The target is a sulfotransferase family protein from Actinomadura, possibly a single domain of it.

Target sequence: MNGLARSGTSTLIKRLLNGLQADFPGWSIARECSGRWVAKRCGWGALYGQSAAELRNRLDRFTGSEDAR

Starting nanobody, numbered sequentially along its chain: QVQLVESGGGSVQAGGSLRLSCAASGSDSPPTKMGWYRQAPGKQRELVAAISLSGYITYADFVKGRFTISRDNAKNTVYLQMNSLKPEDTAVYYCKARYLIDPSTGDVKDYWGQGTQVTVSS

The two are predicted to dock like this:
């Protein structure tokens, strides 16, 4: 069980999760009880980060297209 | 059709301030990220600041607290308050808006404004 992480989710962690989910709607975003951040996409797999910021950077690099017009 | 309208550029003395605005229109969905880039003559376009739909902010290192980015989601408008301007800040400033194209894949598309000139004289 990982109830401490689930029951101890702070307002900050909830806001970070909601922000990532809003900014990357094709991904399912969660924070594991280990403290690891994960983004999953059906049929593809997962990206990981040690922090919300690290995961965000990986999502930006994976999904972004700097030359789209 | 997405359109970006930039305003607020101009000429100012070193140490002065300017406020840039960029309004995005033409889509039913809000952009997931908006930001400012700049390009000086002979240089590559570089990030200045970006802000996501959820309010996550990134600044380039050279900003050093002099610029503040903000966003009005109701108007799909991004602002860049530029203080303590230096001659090195002289460049064309471009607005960029990122939109979600395919919710199932997360694919995005970036749109660019026409650019607004900022000139800082010593």
């Amino acid at each position: 069980m990982n109830g401490l992480a689930r029951s101890g989710t702070s307002t900050l962690i909830k806001r970070l999760l909601n922000g990532l989910q809003a900014d990357f709607p094709g991904w399912s975003i969660a924070r594991e009880c280990s403290g690891r951040w994960v983004a999953k996409r059906c049929g593809w797999g997962a990206l990981y980060g040690q922090s919300a910021a690290e995961l965000r950077n990986r999502l930006d690099r994976f999904t972004g297209s700097e030359d789209a017009r | 059709q997405v359109q970006l309208v930039e305003s607020g550029g101009g000429s100012v003395q070193a140490g002065g301030s300017l406020r840039l605005s960029c309004a995005a229109s033409g889509s039913d969905s809000p952009p997931t990220k908006m930001g400012w880039y700049r390009q000086a003559p002979g240089k590559q376009r570089e990030l200045v600041a970006a802000i996501s739909l959820s309010g996550y902010i990134t600044y380039a290192d050279f900003v050093k607290g002099r610029f503040t980015i903000s966003r009005d989601n109701a108007k799909n408008t991004v602002y860049l308050q530029m203080n303590s301007l230096k001659p090195e800040d002289t460049a064309v400033y471009y607005c960029k808006a990122r939109y979600l194209i395919d919710p199932s894949t997360g694919d995005v598309k970036d749109y660019w404004g026409q650019g607004t000139q900022v000139t800082v004289s010593s």

All structures and outcomes here are computed, and none has been measured.

Q: Does the Y56A+K109A variant show enhanced predicted affinity over the running best, the starting nanobody?

A: No, diminished. The mutations remove an aromatic ring from CDR2 and a positive charge from CDR3. Neither design settles into a reliable pose, so contacts cannot explain the decline.

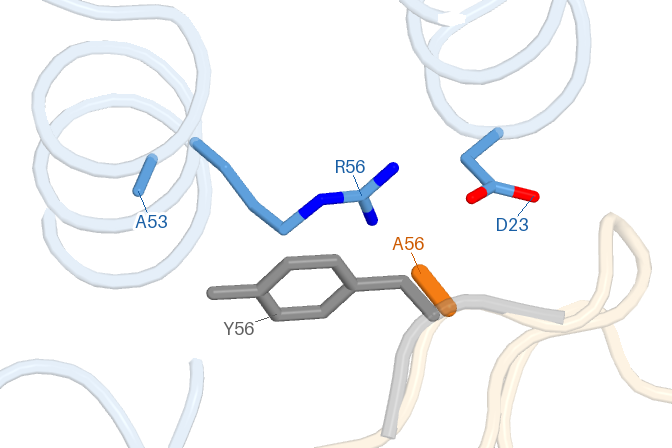
Binder mutation Y56A near target D23, A53 and R56, with the old side chain gray, the new one orange and target residues blue. Dashes in these pictures mark polar contacts in a single prediction; the text goes by what most predictions agree on, which may be fewer bonds.

Q: Would L53F+L100I be predicted to mature affinity?

A: No, affinity stays about flat. A pose does emerge, with binder F53 in CDR2 making a backbone hydrogen bond to target D23, and binder I100 in CDR3 resting against target P25. These hydrophobic swaps bring no clear gain, however, and the starting design stays.

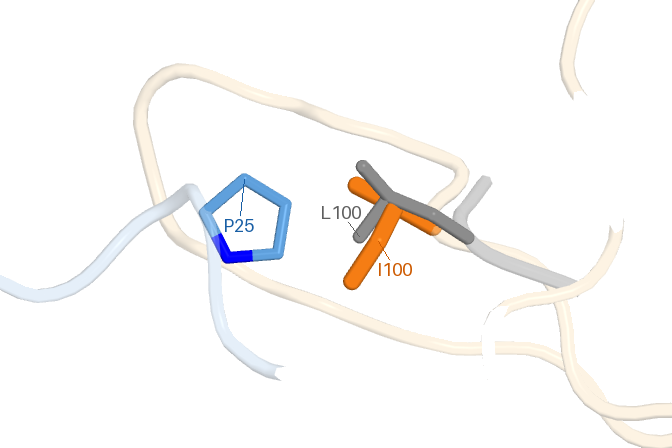
Binder mutation L100I beside target P25.

Q: Good or bad for predicted binding: D110N?

A: Good, and it becomes the running best. Unlike the start, it has a defined pose, although binder N110 in CDR3 only grazes target T63. The amide keeps aspartate's shape without its charge, which may ease repulsion from the nearby target E66 and D67.

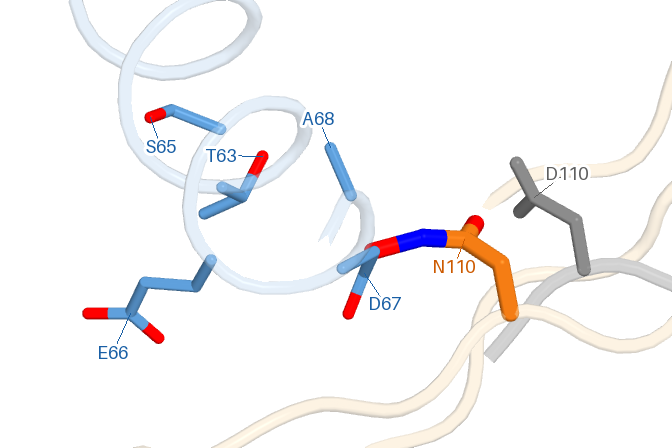
Binder mutation D110N near target T63, E66 and D67.

Q: Does S52G+G106K show enhanced predicted affinity over the running best?

A: No, greatly diminished, and the pose becomes uncertain. Binder S52 in CDR2 packed against target D23 and hydrogen-bonded to it, while binder G106 in CDR3 brushed target P25, G26 and R41. Losing the hydroxyl could be responsible, as could putting a long, positive lysine near that arginine.

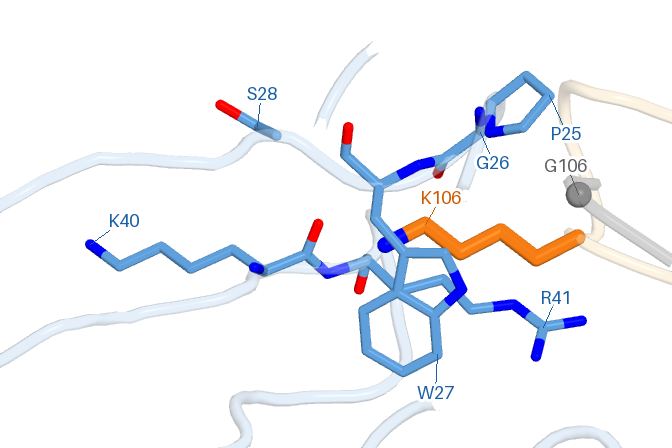
Binder mutation G106K, with the variant laid onto the earlier design's pose, near target P25, G26 and R41.

Q: Would S54D be an affinity-maturing change in the model?

A: No, it erodes affinity severely. Binder S54 in CDR2 lay against target G19 and hydrogen-bonded to target D23 through both backbone and side chain. Aspartate probably sets one negative charge against another, and no dependable pose remains.

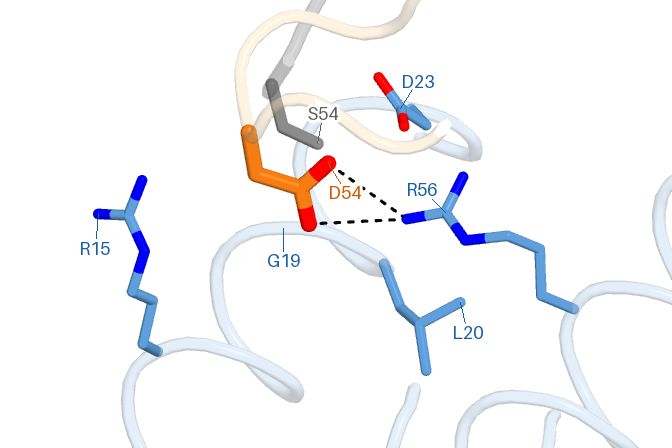
Binder mutation S54D near target G19 and D23.

Q: Good or bad for modelled binding: Y56S+N110A?

A: Very bad, with no clear pose. Binder Y56 packed against target R56, a favorable pairing of aromatic ring and arginine that serine cannot reproduce. Alanine also removes the binder's N110 amide near target T63, so either mutation could be to blame.

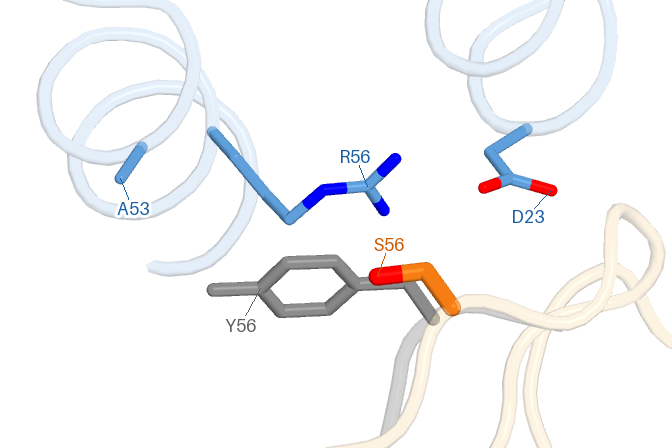
Binder mutation Y56S near target D23, A53 and R56.

Q: Does the S52V variant show enhanced computed affinity over the running best?

A: No, sharply diminished, and the pose is lost. Valine offers target D23 a branched hydrocarbon where serine offered a hydrogen bond. Glycine also lacked that hydroxyl, and this single mutation strengthens the inference that it matters.

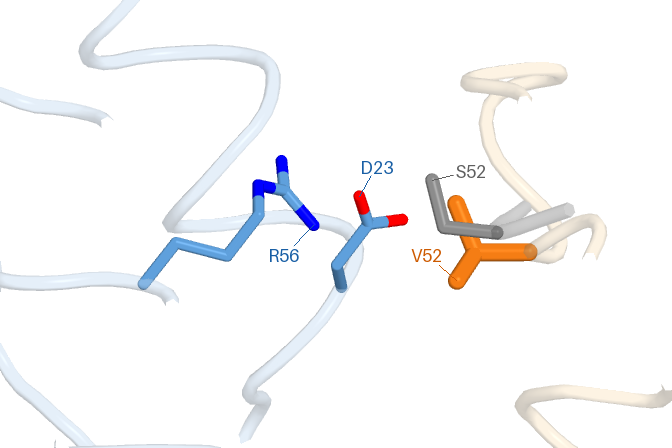
Binder mutation S52V near target D23 and R56.

Q: Would T32S+Y56Q be expected to mature affinity?

A: No, it erodes affinity heavily. Binder T32 in CDR1 loses a methyl group where it met target P25, and binder position 56 loses the ring that lay against target R56. Both changes plausibly weaken packing, but the variant has no reliable pose to tell them apart.

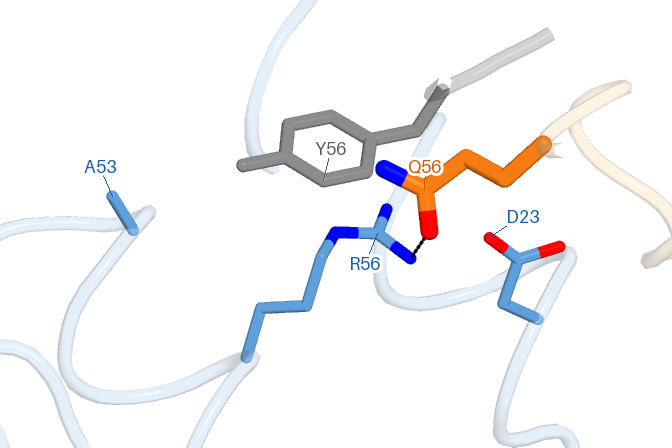
Binder mutation Y56Q near target D23, A53 and R56.

Q: Good or bad for predicted binding: L53M+T105L?

A: Very bad, and the placement becomes uncertain. Binder L53 hydrogen-bonded to target D23, and binder T105 in CDR3 to target R41. Both were backbone bonds that new side chains could in principle preserve, so the contacts leave this loss unexplained.

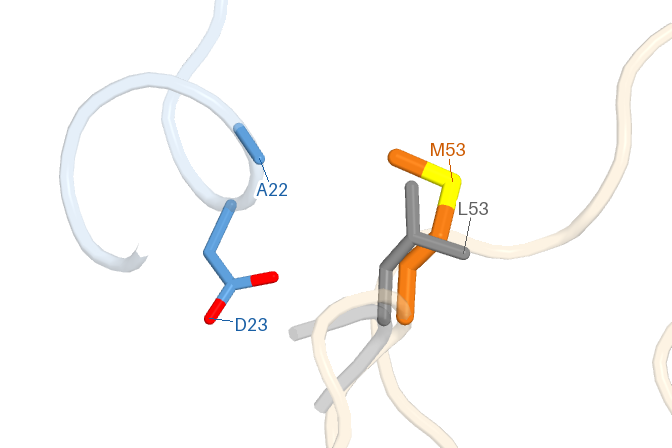
Binder mutation L53M near target A22 and D23.

Q: Does Y99L+S104G show enhanced predicted affinity over the running best?

A: Yes, enhanced, and both mutations join D110N in the running best. Neither CDR3 position touches the target consistently, before or after. A change in how the loop bends is possible, but the contacts give no explanation.

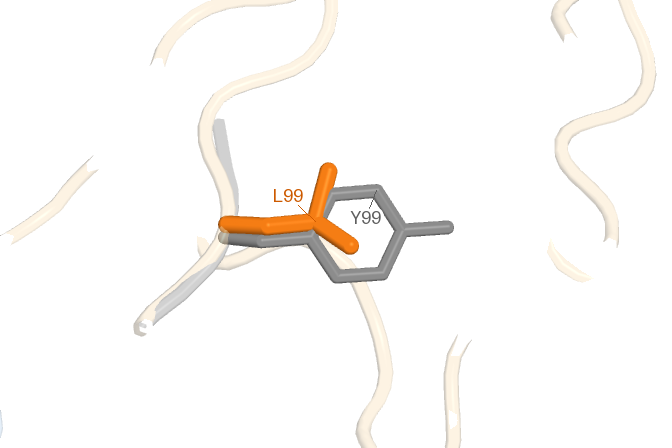
Binder mutation Y99L, with no target residue close enough to be drawn.

Q: Would D28T+L100A be predicted to mature affinity?

A: Yes, it matures affinity, and both mutations are carried forward. Binder position 28 in CDR1 has no lasting target contact either way, and A100 only skims target P25, where leucine packed. Elsewhere, binder K33 gains packing on target D60, binder R98 gains packing on target T63, and binder P103 forms a backbone hydrogen bond with target G26. The smaller alanine may let CDR3 settle closer, though removing the charge at 28 could also contribute.

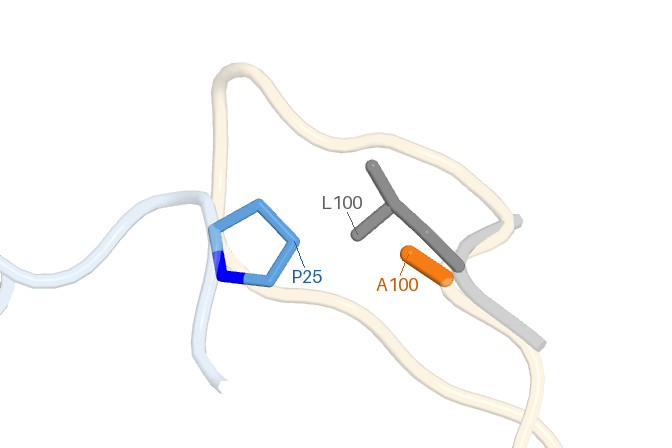
Binder mutation L100A beside target P25.

Q: Good or bad for computed binding: R98K+P103S?

A: Bad. In CDR3, binder K98 keeps the salt bridge to target D60 and the hydrogen bond to target T63. It loses arginine's bond to the target D23 backbone and its packing on target F24 and T63, while binder K33 stops packing on D60. Binder S103 retains the backbone bond to target G26, so the loss of arginine's broad, branched tip is the likelier cause.

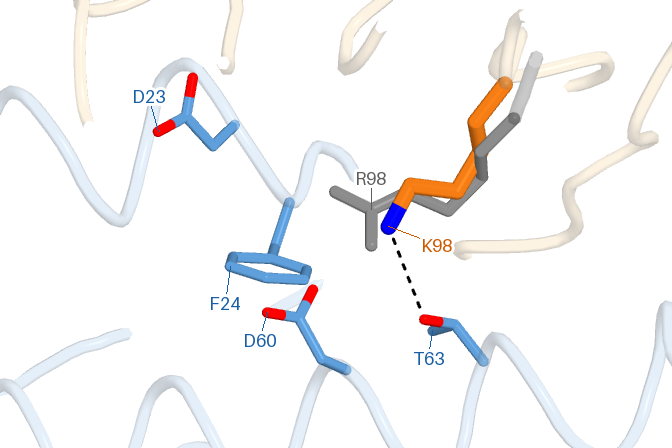
Binder mutation R98K among target D23, F24, D60 and T63.

Q: Does L53I+G106Y show enhanced modelled affinity over the running best?

A: No, diminished. Binder I53 trades the backbone bond to target D23 for packing on target A22. Binder Y106 presses on target G26, W27 and R41, which glycine only brushed, and binder K96 gains a salt bridge to target D67. Yet all the contacts gained with D28T+L100A disappear, suggesting that one or both mutations shift the fit.

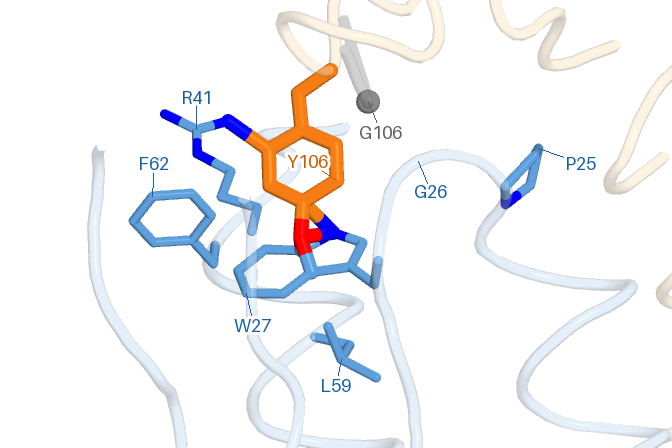
Binder mutation G106Y near target G26, W27 and R41.

Q: Would P103R be an affinity-maturing change in the model?

A: No, affinity stays roughly flat, and proline is retained. Binder R103 keeps the backbone bond to target G26 and adds packing on target P25, while binder K33 and R98 lose packing on target D60 and T63, respectively. The changes may offset each other.

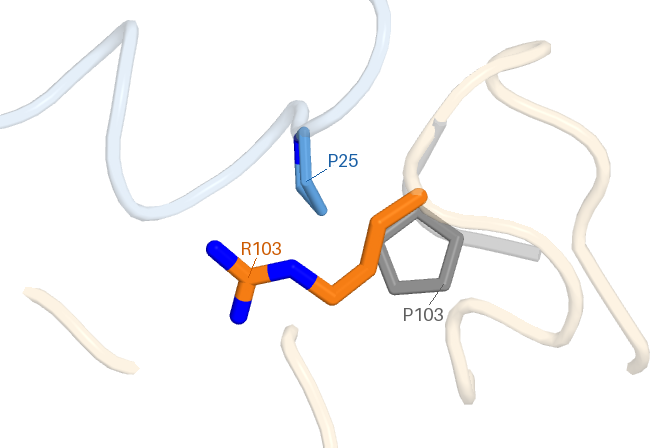
Binder mutation P103R beside target P25.

Q: Good or bad for predicted binding: N110D?

A: Very bad. In the running best, binder N110 hydrogen-bonds to the target T63 backbone and packs on target G64, whereas aspartate holds no stable contact. Binder R98 also lets go of target D23 and F24, and binder K33 loses its packing on target D60. Asparagine can donate a hydrogen bond to a backbone carbonyl and charged aspartate cannot, which probably helps explain both this reversal and the original gain.

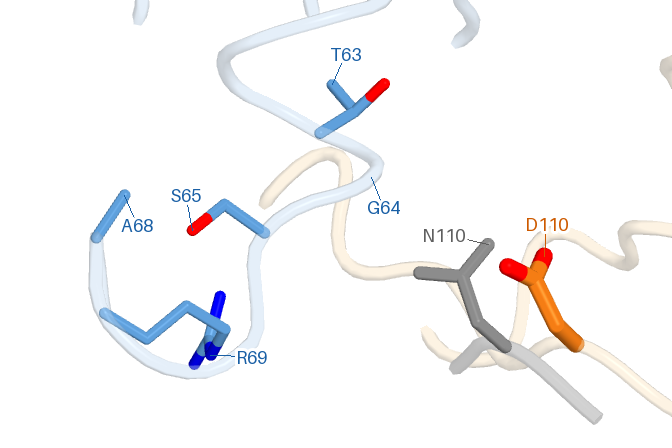
Binder mutation N110D near target T63 and G64.

Q: Does the G106T variant show enhanced predicted affinity over the running best?

A: No, diminished. Binder T106 packs on target G26, W27 and R41 and adds a hydrogen bond to R41. However, binder R98 loses its hold on target T63, and binder K33 its packing on target D60. Glycine's small size or backbone freedom apparently matters more than the added contacts.

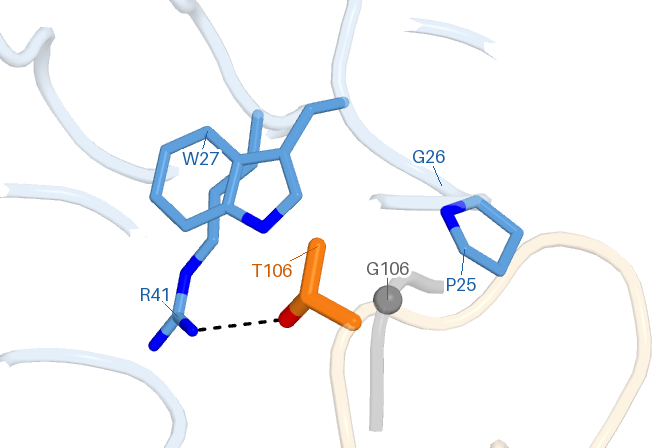
Binder mutation G106T near target G26, W27 and R41.

Q: Would Y56N+G106L be expected to mature affinity?

A: No, it erodes affinity greatly. Binder N56 still meets target R56, though without a ring, and binder L106 packs on target G26, W27 and R41. Binder K33, S52 and R98 lose packing on target D60, D23 and T63, respectively. Either mutation may contribute, since every variant replacing Y56 or G106 fares worse.

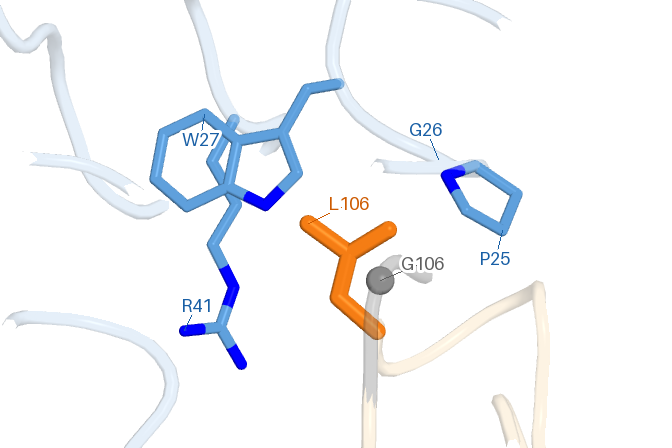
Binder mutation G106L near target G26, W27 and R41.

The best design overall carries D28T+Y99L+L100A+S104G+D110N, with a confidently modelled interface and far better predicted binding than the start.

Final sequence: QVQLVESGGGSVQAGGSLRLSCAASGSTSPPTKMGWYRQAPGKQRELVAAISLSGYITYADFVKGRFTISRDNAKNTVYLQMNSLKPEDTAVYYCKARLAIDPGTGDVKNYWGQGTQVTVSS

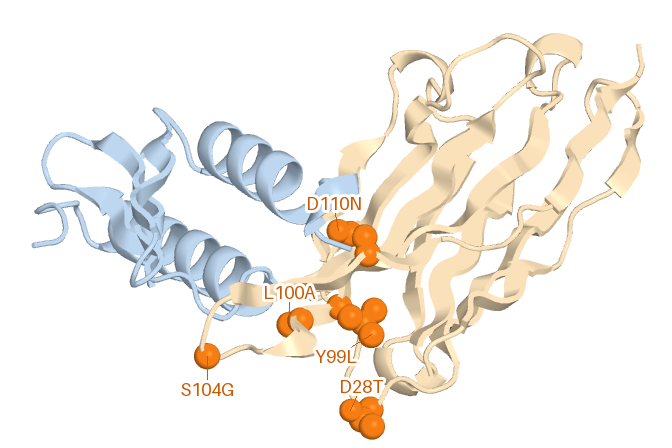
The final complex, with the target pale blue, the binder pale orange and side chains that differ from the start shown as orange spheres.

The predictions favor small hydrogen-bond donors around the target's helical D23: serine at binder 52 and 54, supported by the backbone of L53. They also favor a neutral amide at binder 110, facing target T63 and G64. Arginine at binder 98 spans target D23, F24, D60 and T63, and binder K33 shares the acidic D60. Tyrosine at binder 56 appears to suit target R56, although it is never changed alone.

Along the target's P25–W27 loop, the predictions favor glycine at binder 106 and possibly a small residue at 100. Binder 103 bonds through its backbone and tolerates arginine. Other modelled contacts join binder T32 to target D23 and P25, binder T105 and D107 to target R41, binder K96 to target G64, binder V108 to target T63, and framework W112 to target E66.

The predictions argue against negative charge at binder 54 or 110, losing the hydroxyl at 52, and adding a side chain at 106, even one that makes new contacts.